Researcher: The target is an ArsR family transcriptional regulator from Halobacteria.

Target sequence: MSETDTGAADAGPFAEQQRLFTLLSQDTRHLIIQELLGHPAHLMSLAELEYMTGKSQAAIKDQLETLIDAGLLARYTYDPSEGTRDLPSQFYGFTEQGVEVLHDYKYLRGLPVARALYENTRKTEKIERHESAPRPELPDGVADALEFDEPDLDAVDGGTNR

Starting minibinder sequence: EEEEEEDEEEAEEEEGMGDEPRRRALLRRLLRKLRRAIKRLRKKIKENPEERNELMLELKVVKLDLKFFIRKFPEIISQ

Modeller: All structures and binding effects here are computed predictions, not measurements.

Researcher: Do R36Y and A37V, in the binder's second helix, make it bind better?

Modeller: No, predicted binding is worse. Tyr36 still touches the target's Asp157 but cannot form arginine's salt bridge, a plausible cost. Val37 meets target Val156 as alanine does, and binder Lys72 loses its hydrogen bond to the backbone of target Met52.

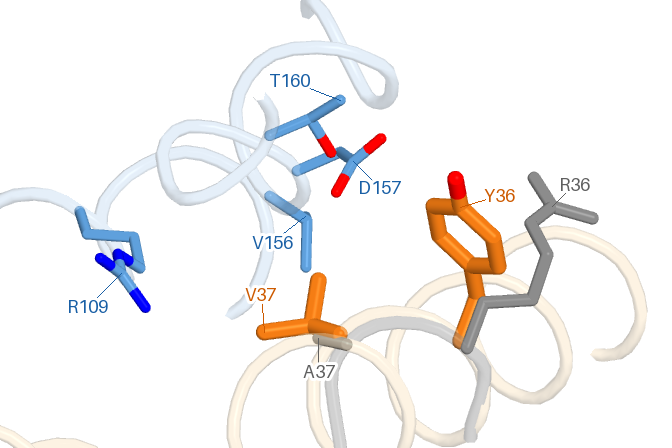
R36Y and A37V near target Val156 and Asp157, with old side chains gray, new ones orange and target residues blue. Throughout, dashed lines are the polar contacts of just the one model drawn; a bond that most other predictions lack is treated as absent in the text.

Researcher: Were the third helix to carry N53F, D65K and K72N, how would the binder fare?

Modeller: Likely worse than the incumbent, still the starting design. Phe53 adds contact with target Gln17, but Lys65 gives up aspartate's hydrogen bonds to target His30 and Gln34. The shorter, neutral Asn72 loses lysine's salt bridge to target Glu35 and hydrogen bonds to Met52 and Thr121, which may matter.

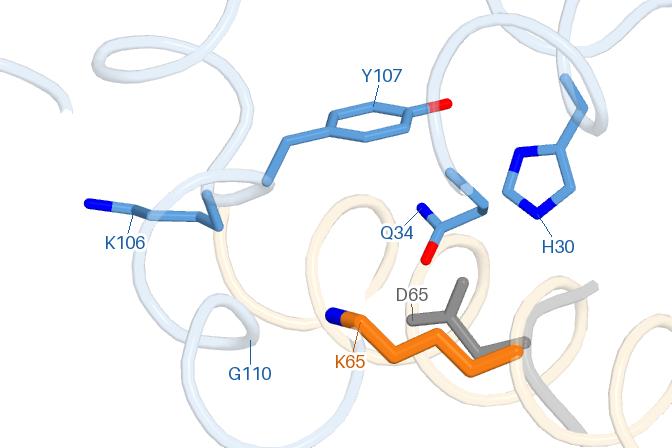
D65K near target His30 and Gln34.

Researcher: Do L30A in helix two and E58K in helix three improve complementarity?

Modeller: No, modelled binding worsens. Ala30 hardly reaches target Leu153, which leucine rests against. Lys58 replaces a salt bridge to target Arg109 with a like charge beside it. Lost packing and repulsion could both contribute.

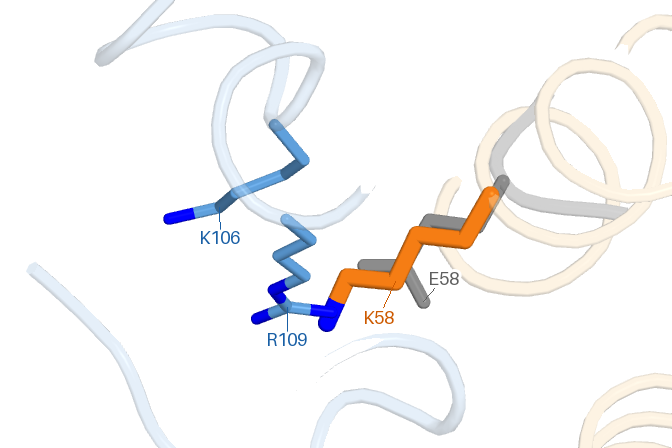
E58K beside target Lys106 and Arg109.

Researcher: Do E6Q in helix one, with L64F and D65L in helix three, strengthen binding?

Modeller: Yes, predicted binding goes up, making this the incumbent. Position 6 has no lasting target contact, and Phe64 keeps leucine's target partners, Phe21, Ser25 and His30. Leu65 trades aspartate's hydrogen bonds for nonpolar contact with target Val113. The binder shifts, bringing its Phe68 against target Gln34, Glu35 and Leu117, so the gain may reflect the overall fit.

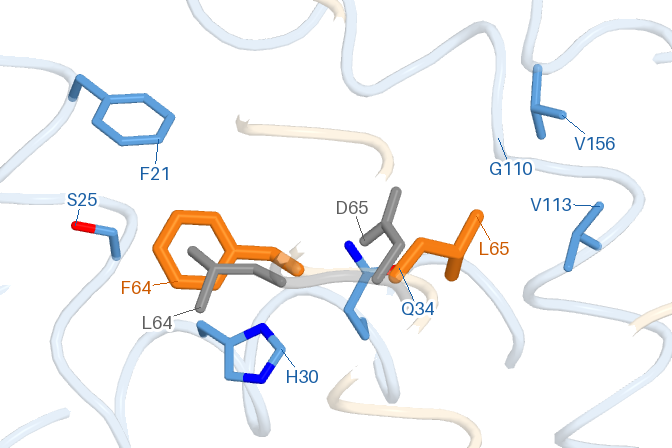
L64F and D65L among target Phe21, His30, Gln34 and Val113.

Researcher: How would L34K and A37L in helix two, plus L57R in helix three, fare?

Modeller: Likely far worse than the incumbent. No reliable bound arrangement emerges, so new contacts cannot be read. In the incumbent, Leu57 lies against target Phe21 and Tyr105, while Leu34 and Ala37 sit by target Val156 and Asp157. Replacing nonpolar leucines with charges may disrupt the packing.

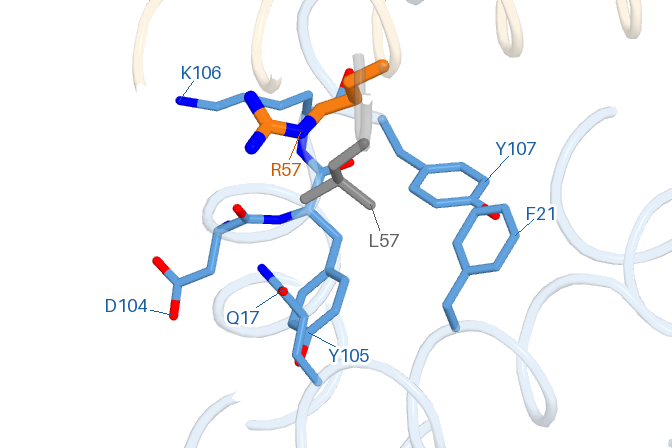
L57R laid onto the earlier design's pose, near target Phe21 and Tyr105.

Researcher: Do L57I and R71Y, both in helix three, improve complementarity?

Modeller: Yes, computed binding improves, and both mutations join the incumbent. Ile57 keeps target Phe21 and Tyr105 and adds Gln17. Tyr71 removes a positive charge near target Lys55, stays against Leu31, and reaches Thr53, hydrogen bonding to its backbone. A neutral ring seems to suit this spot.

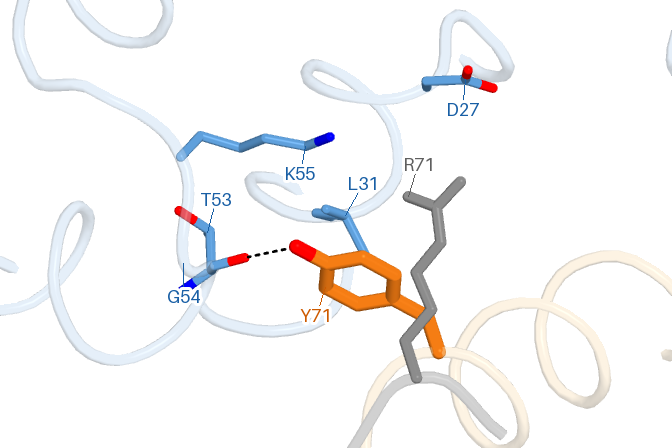
R71Y near target Leu31, Thr53 and Lys55.

Researcher: Do K60E and Y71K, on that same helix, make it bind better?

Modeller: No, it is predicted to bind worse. Glu60 still touches target Phe21, though binder Ile57 loses that contact. Lys71 forfeits tyrosine's hold on target Thr53 and restores a positive charge near Lys55, consistent with that neighbourhood disfavouring basic residues.

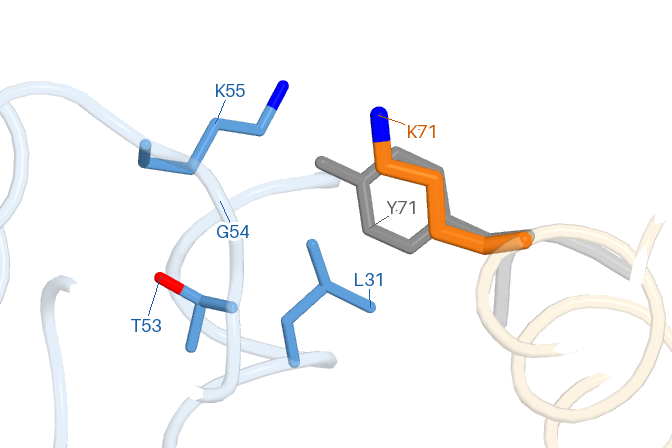
Y71K near target Thr53 and Lys55.

Researcher: Were helix three to carry V61A and F64H, how would it compare?

Modeller: Likely better, so both enter the incumbent. The smaller Ala61 keeps contact with target Tyr107 and adds Lys106. His64 gives up target Phe21 but hydrogen bonds to Tyr107 and, through its own backbone, to His30. Less bulk and a polar ring may allow a closer fit, though their shares cannot be separated.

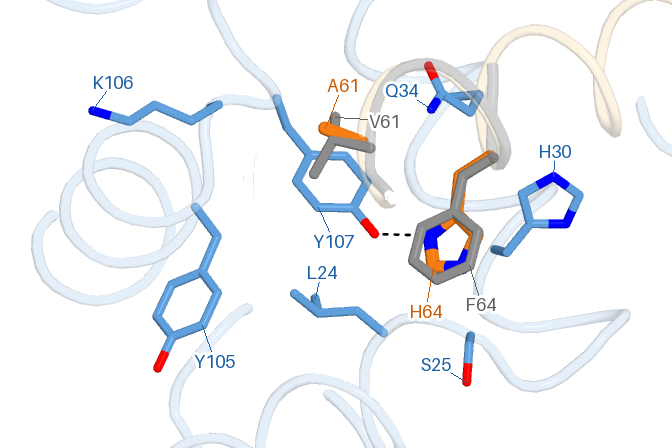
V61A and F64H around target His30, Lys106 and Tyr107.

Researcher: Do L34Y in helix two and F68L in helix three improve the fit?

Modeller: No, predicted binding worsens. Tyr34 meets target Val113 instead of Val156. Leu68 keeps target Gln34 and Leu117 but loses Leu31 and Glu35, suggesting that leucine cannot cover the surface the ring spans.

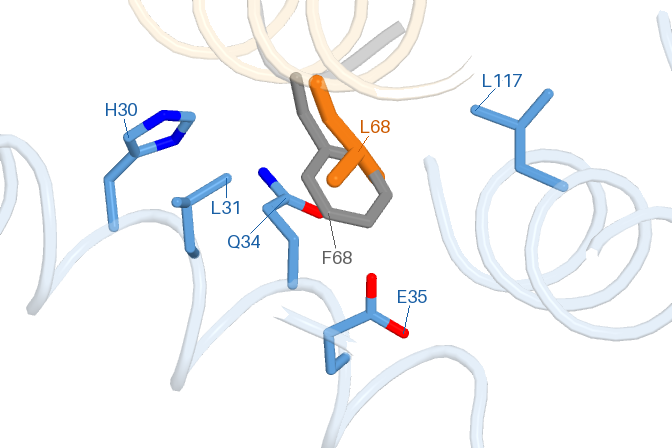
F68L among target Leu31, Gln34, Glu35 and Leu117.

Researcher: Do A37N in helix two and K60F in helix three raise affinity?

Modeller: No, predicted affinity stays about the same, and the incumbent stands. Ala37 only grazes target Val156 and Asp157, and asparagine makes no lasting contact. Phe60 rests on target Phe21 as lysine does, with no evident gain from pairing the rings.

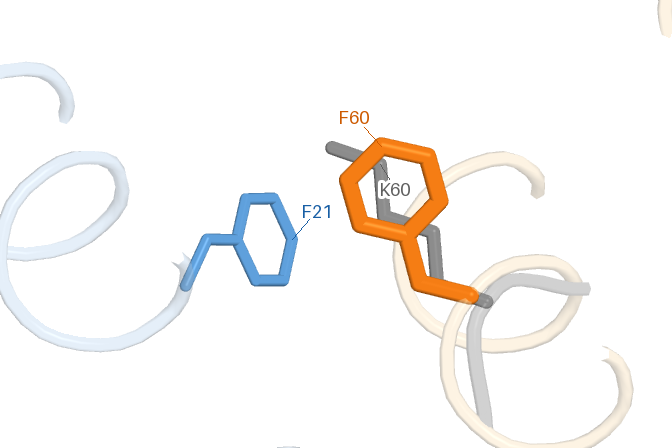
K60F beside target Phe21.

Researcher: How would E20K in helix two, with A61L and K67E in helix three, fare?

Modeller: Likely far worse than the incumbent. Position 20 stays clear of the target. Glu67 loses lysine's salt bridge to target Asp27 and its contact with His30. Leu61 keeps alanine's target partners, Lys106 and Tyr107, but its bulk may fit poorly there.

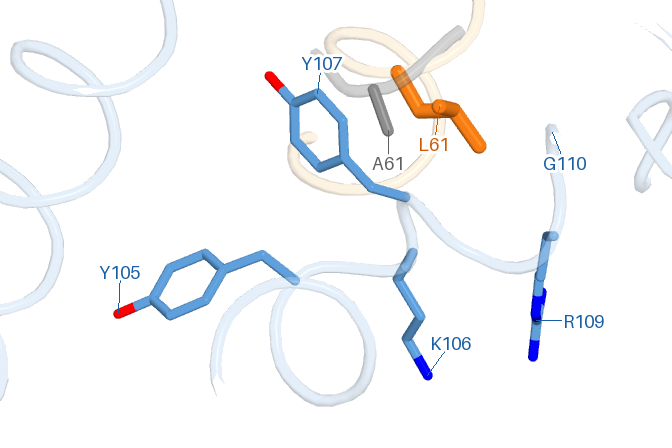
A61L near target Lys106 and Tyr107.

Researcher: Does A61W, paired with F68L, improve complementarity along helix three?

Modeller: No, modelled binding worsens sharply. Trp61 leaves target Lys106 and reaches His30, Gln34 and Leu37, while binder His64 loses its hydrogen bond to target Tyr107. Leu68 again loses target Leu31 and Glu35. The drop exceeds that of the other F68L trial, hinting that tryptophan is too large despite its new contacts.

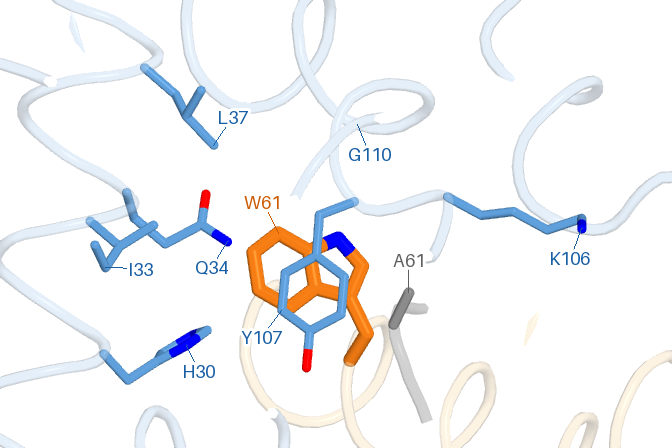
A61W among target His30, Gln34, Leu37 and Tyr107.

Researcher: Do E20Q in helix two, with K60Y and F68Y in helix three, help binding?

Modeller: No, computed binding is about level, so none is kept. Gln20 just brushes target Arg122, and Tyr60 retains target Phe21. Tyr68 preserves phenylalanine's contacts and hydrogen bonds to target Glu35. Its ring appears tolerated, but the added bond brings no evident benefit.

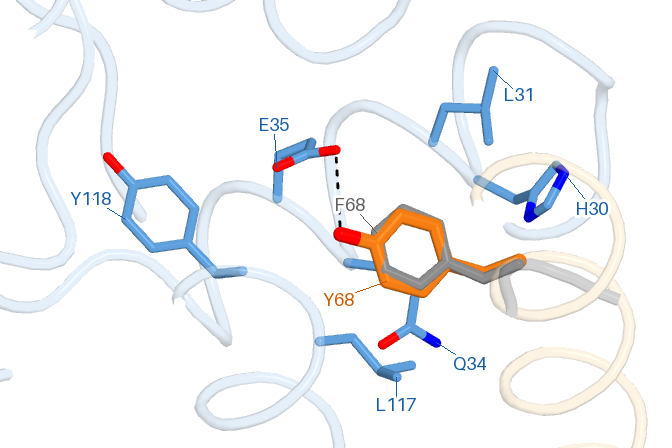
F68Y near target Leu31, Glu35 and Leu117.

Researcher: Were helix three to carry L65I and F68R, how would it do?

Modeller: Likely worse than the incumbent. The beta-branched Ile65 only skims target Val113, which leucine sits against. Arg68 gains a salt bridge to target Glu35 and a hydrogen bond to the Ala114 backbone, but loses Leu117. These polar gains apparently do not repay the lost nonpolar packing.

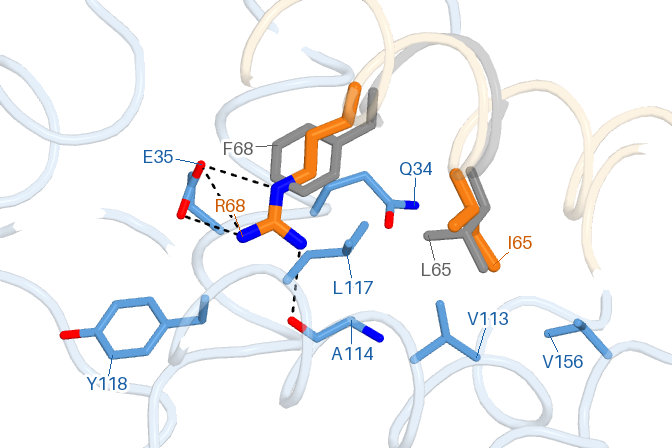
L65I and F68R near target Glu35, Val113, Ala114 and Leu117.

Researcher: Do A61D and F69V, also in helix three, improve the fit?

Modeller: No, predicted binding is far worse. Asp61 makes only glancing contact with target Lys106 and Tyr107, and binder His64 loses its hydrogen bond to that tyrosine. Val69 still meets target Leu117, with a smaller side chain. A charge at 61 may be costly to accommodate, though either mutation could contribute.

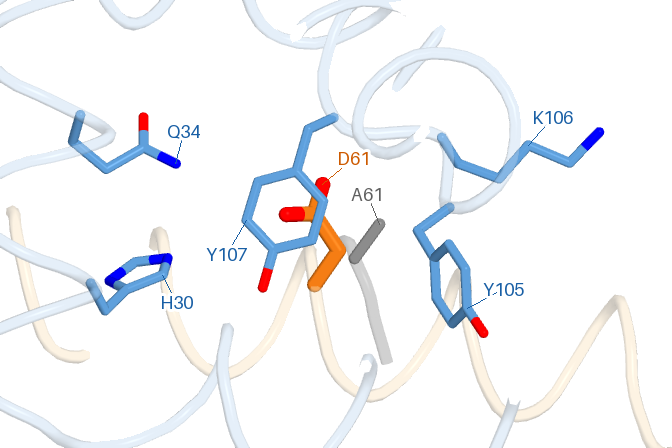
A61D near target His30, Lys106 and Tyr107.

Researcher: Do R29I in helix two and L65W in helix three make it bind better?

Modeller: No, it is expected to bind worse. Ile29 loses arginine's faint contact with target Leu153. Trp65 leaves target Val113 for Tyr107, Arg109, Gly110 and Val156, while binder Ala61 loses touch with target Tyr107. The large ring may unsettle its neighbours.

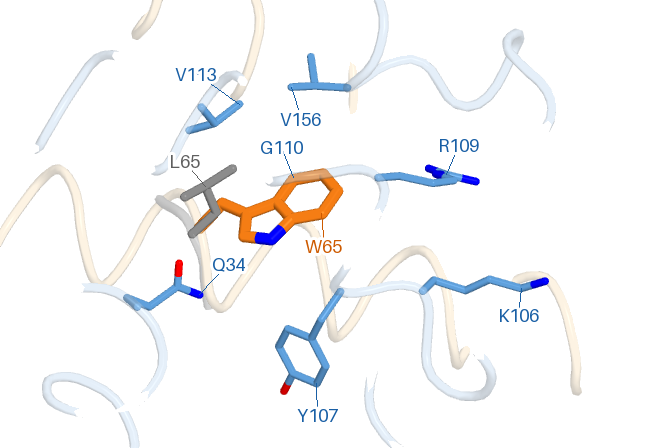
L65W among target Tyr107, Arg109, Gly110 and Val113.

Researcher: How would I57L and E58H in helix three, plus F73Y in the following loop, fare?

Modeller: Likely on par with the incumbent, which stays. Leu57 loses target Phe21. His58 exchanges the salt bridge to target Arg109 for hydrogen bonds to that residue and the Val156 backbone. Tyr73 adds hydrogen bonds to target Leu117, Asn120 and Thr121. Gains and losses may cancel.

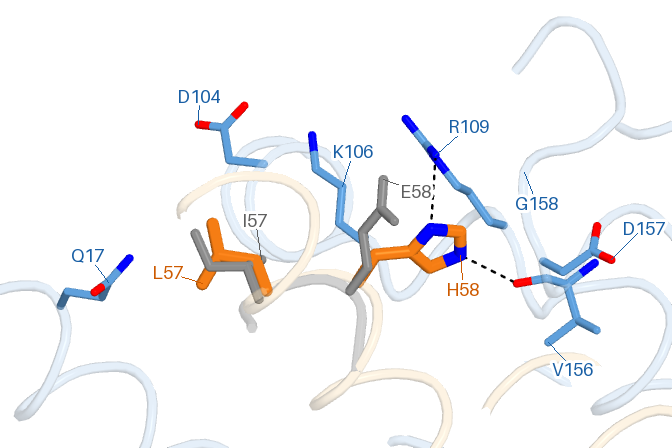
I57L and E58H near target Gln17, Arg109 and Val156.

Researcher: Which design comes out best overall?

Modeller: The one carrying E6Q, L57I, V61A, L64H, D65L and R71Y, predicted to bind far better than the start, with a confidently modelled interface.

Final sequence: EEEEEQDEEEAEEEEGMGDEPRRRALLRRLLRKLRRAIKRLRKKIKENPEERNELMIELKAVKHLLKFFIYKFPEIISQ

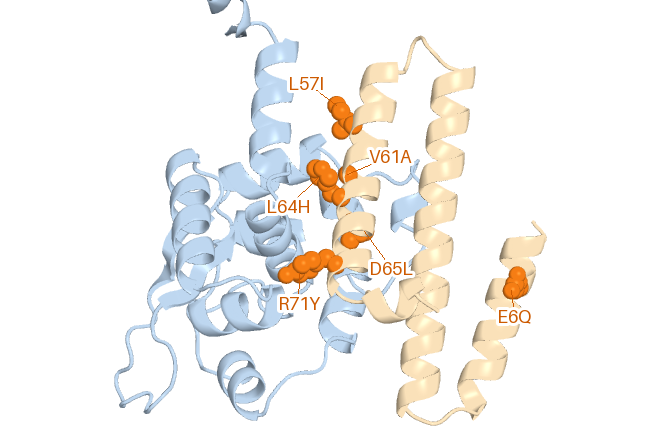
The final complex, with the target pale blue, the binder pale orange and side chains that differ from the start as orange spheres.

Researcher: What does this target want from a binder?

Modeller: The predictions favour an interface carried mainly by the binder's third helix, though mutations always come in groups, so individual preferences are inferences. They favour isoleucine or leucine at 57 by target Tyr105, a small alanine at 61 and hydrogen-bonding histidine at 64 by Tyr107, and leucine at 65 against Val113. Position 68 suits an aromatic ring spanning target Leu31 to Leu117, and 71 suits tyrosine beside Thr53. Position 60 tolerates lysine or an aromatic ring.

They also favour keeping binder Lys67 and Lys72 opposite target Asp27 and Glu35, and glutamate or histidine at 58 facing Arg109. At the edges, binder Leu30, Leu34 and Phe73 supply nonpolar contact. They disfavour bulk or charge at 61, tryptophan at 65, losing the ring at 68, and positive charges at 58 or 71, where the target is already basic.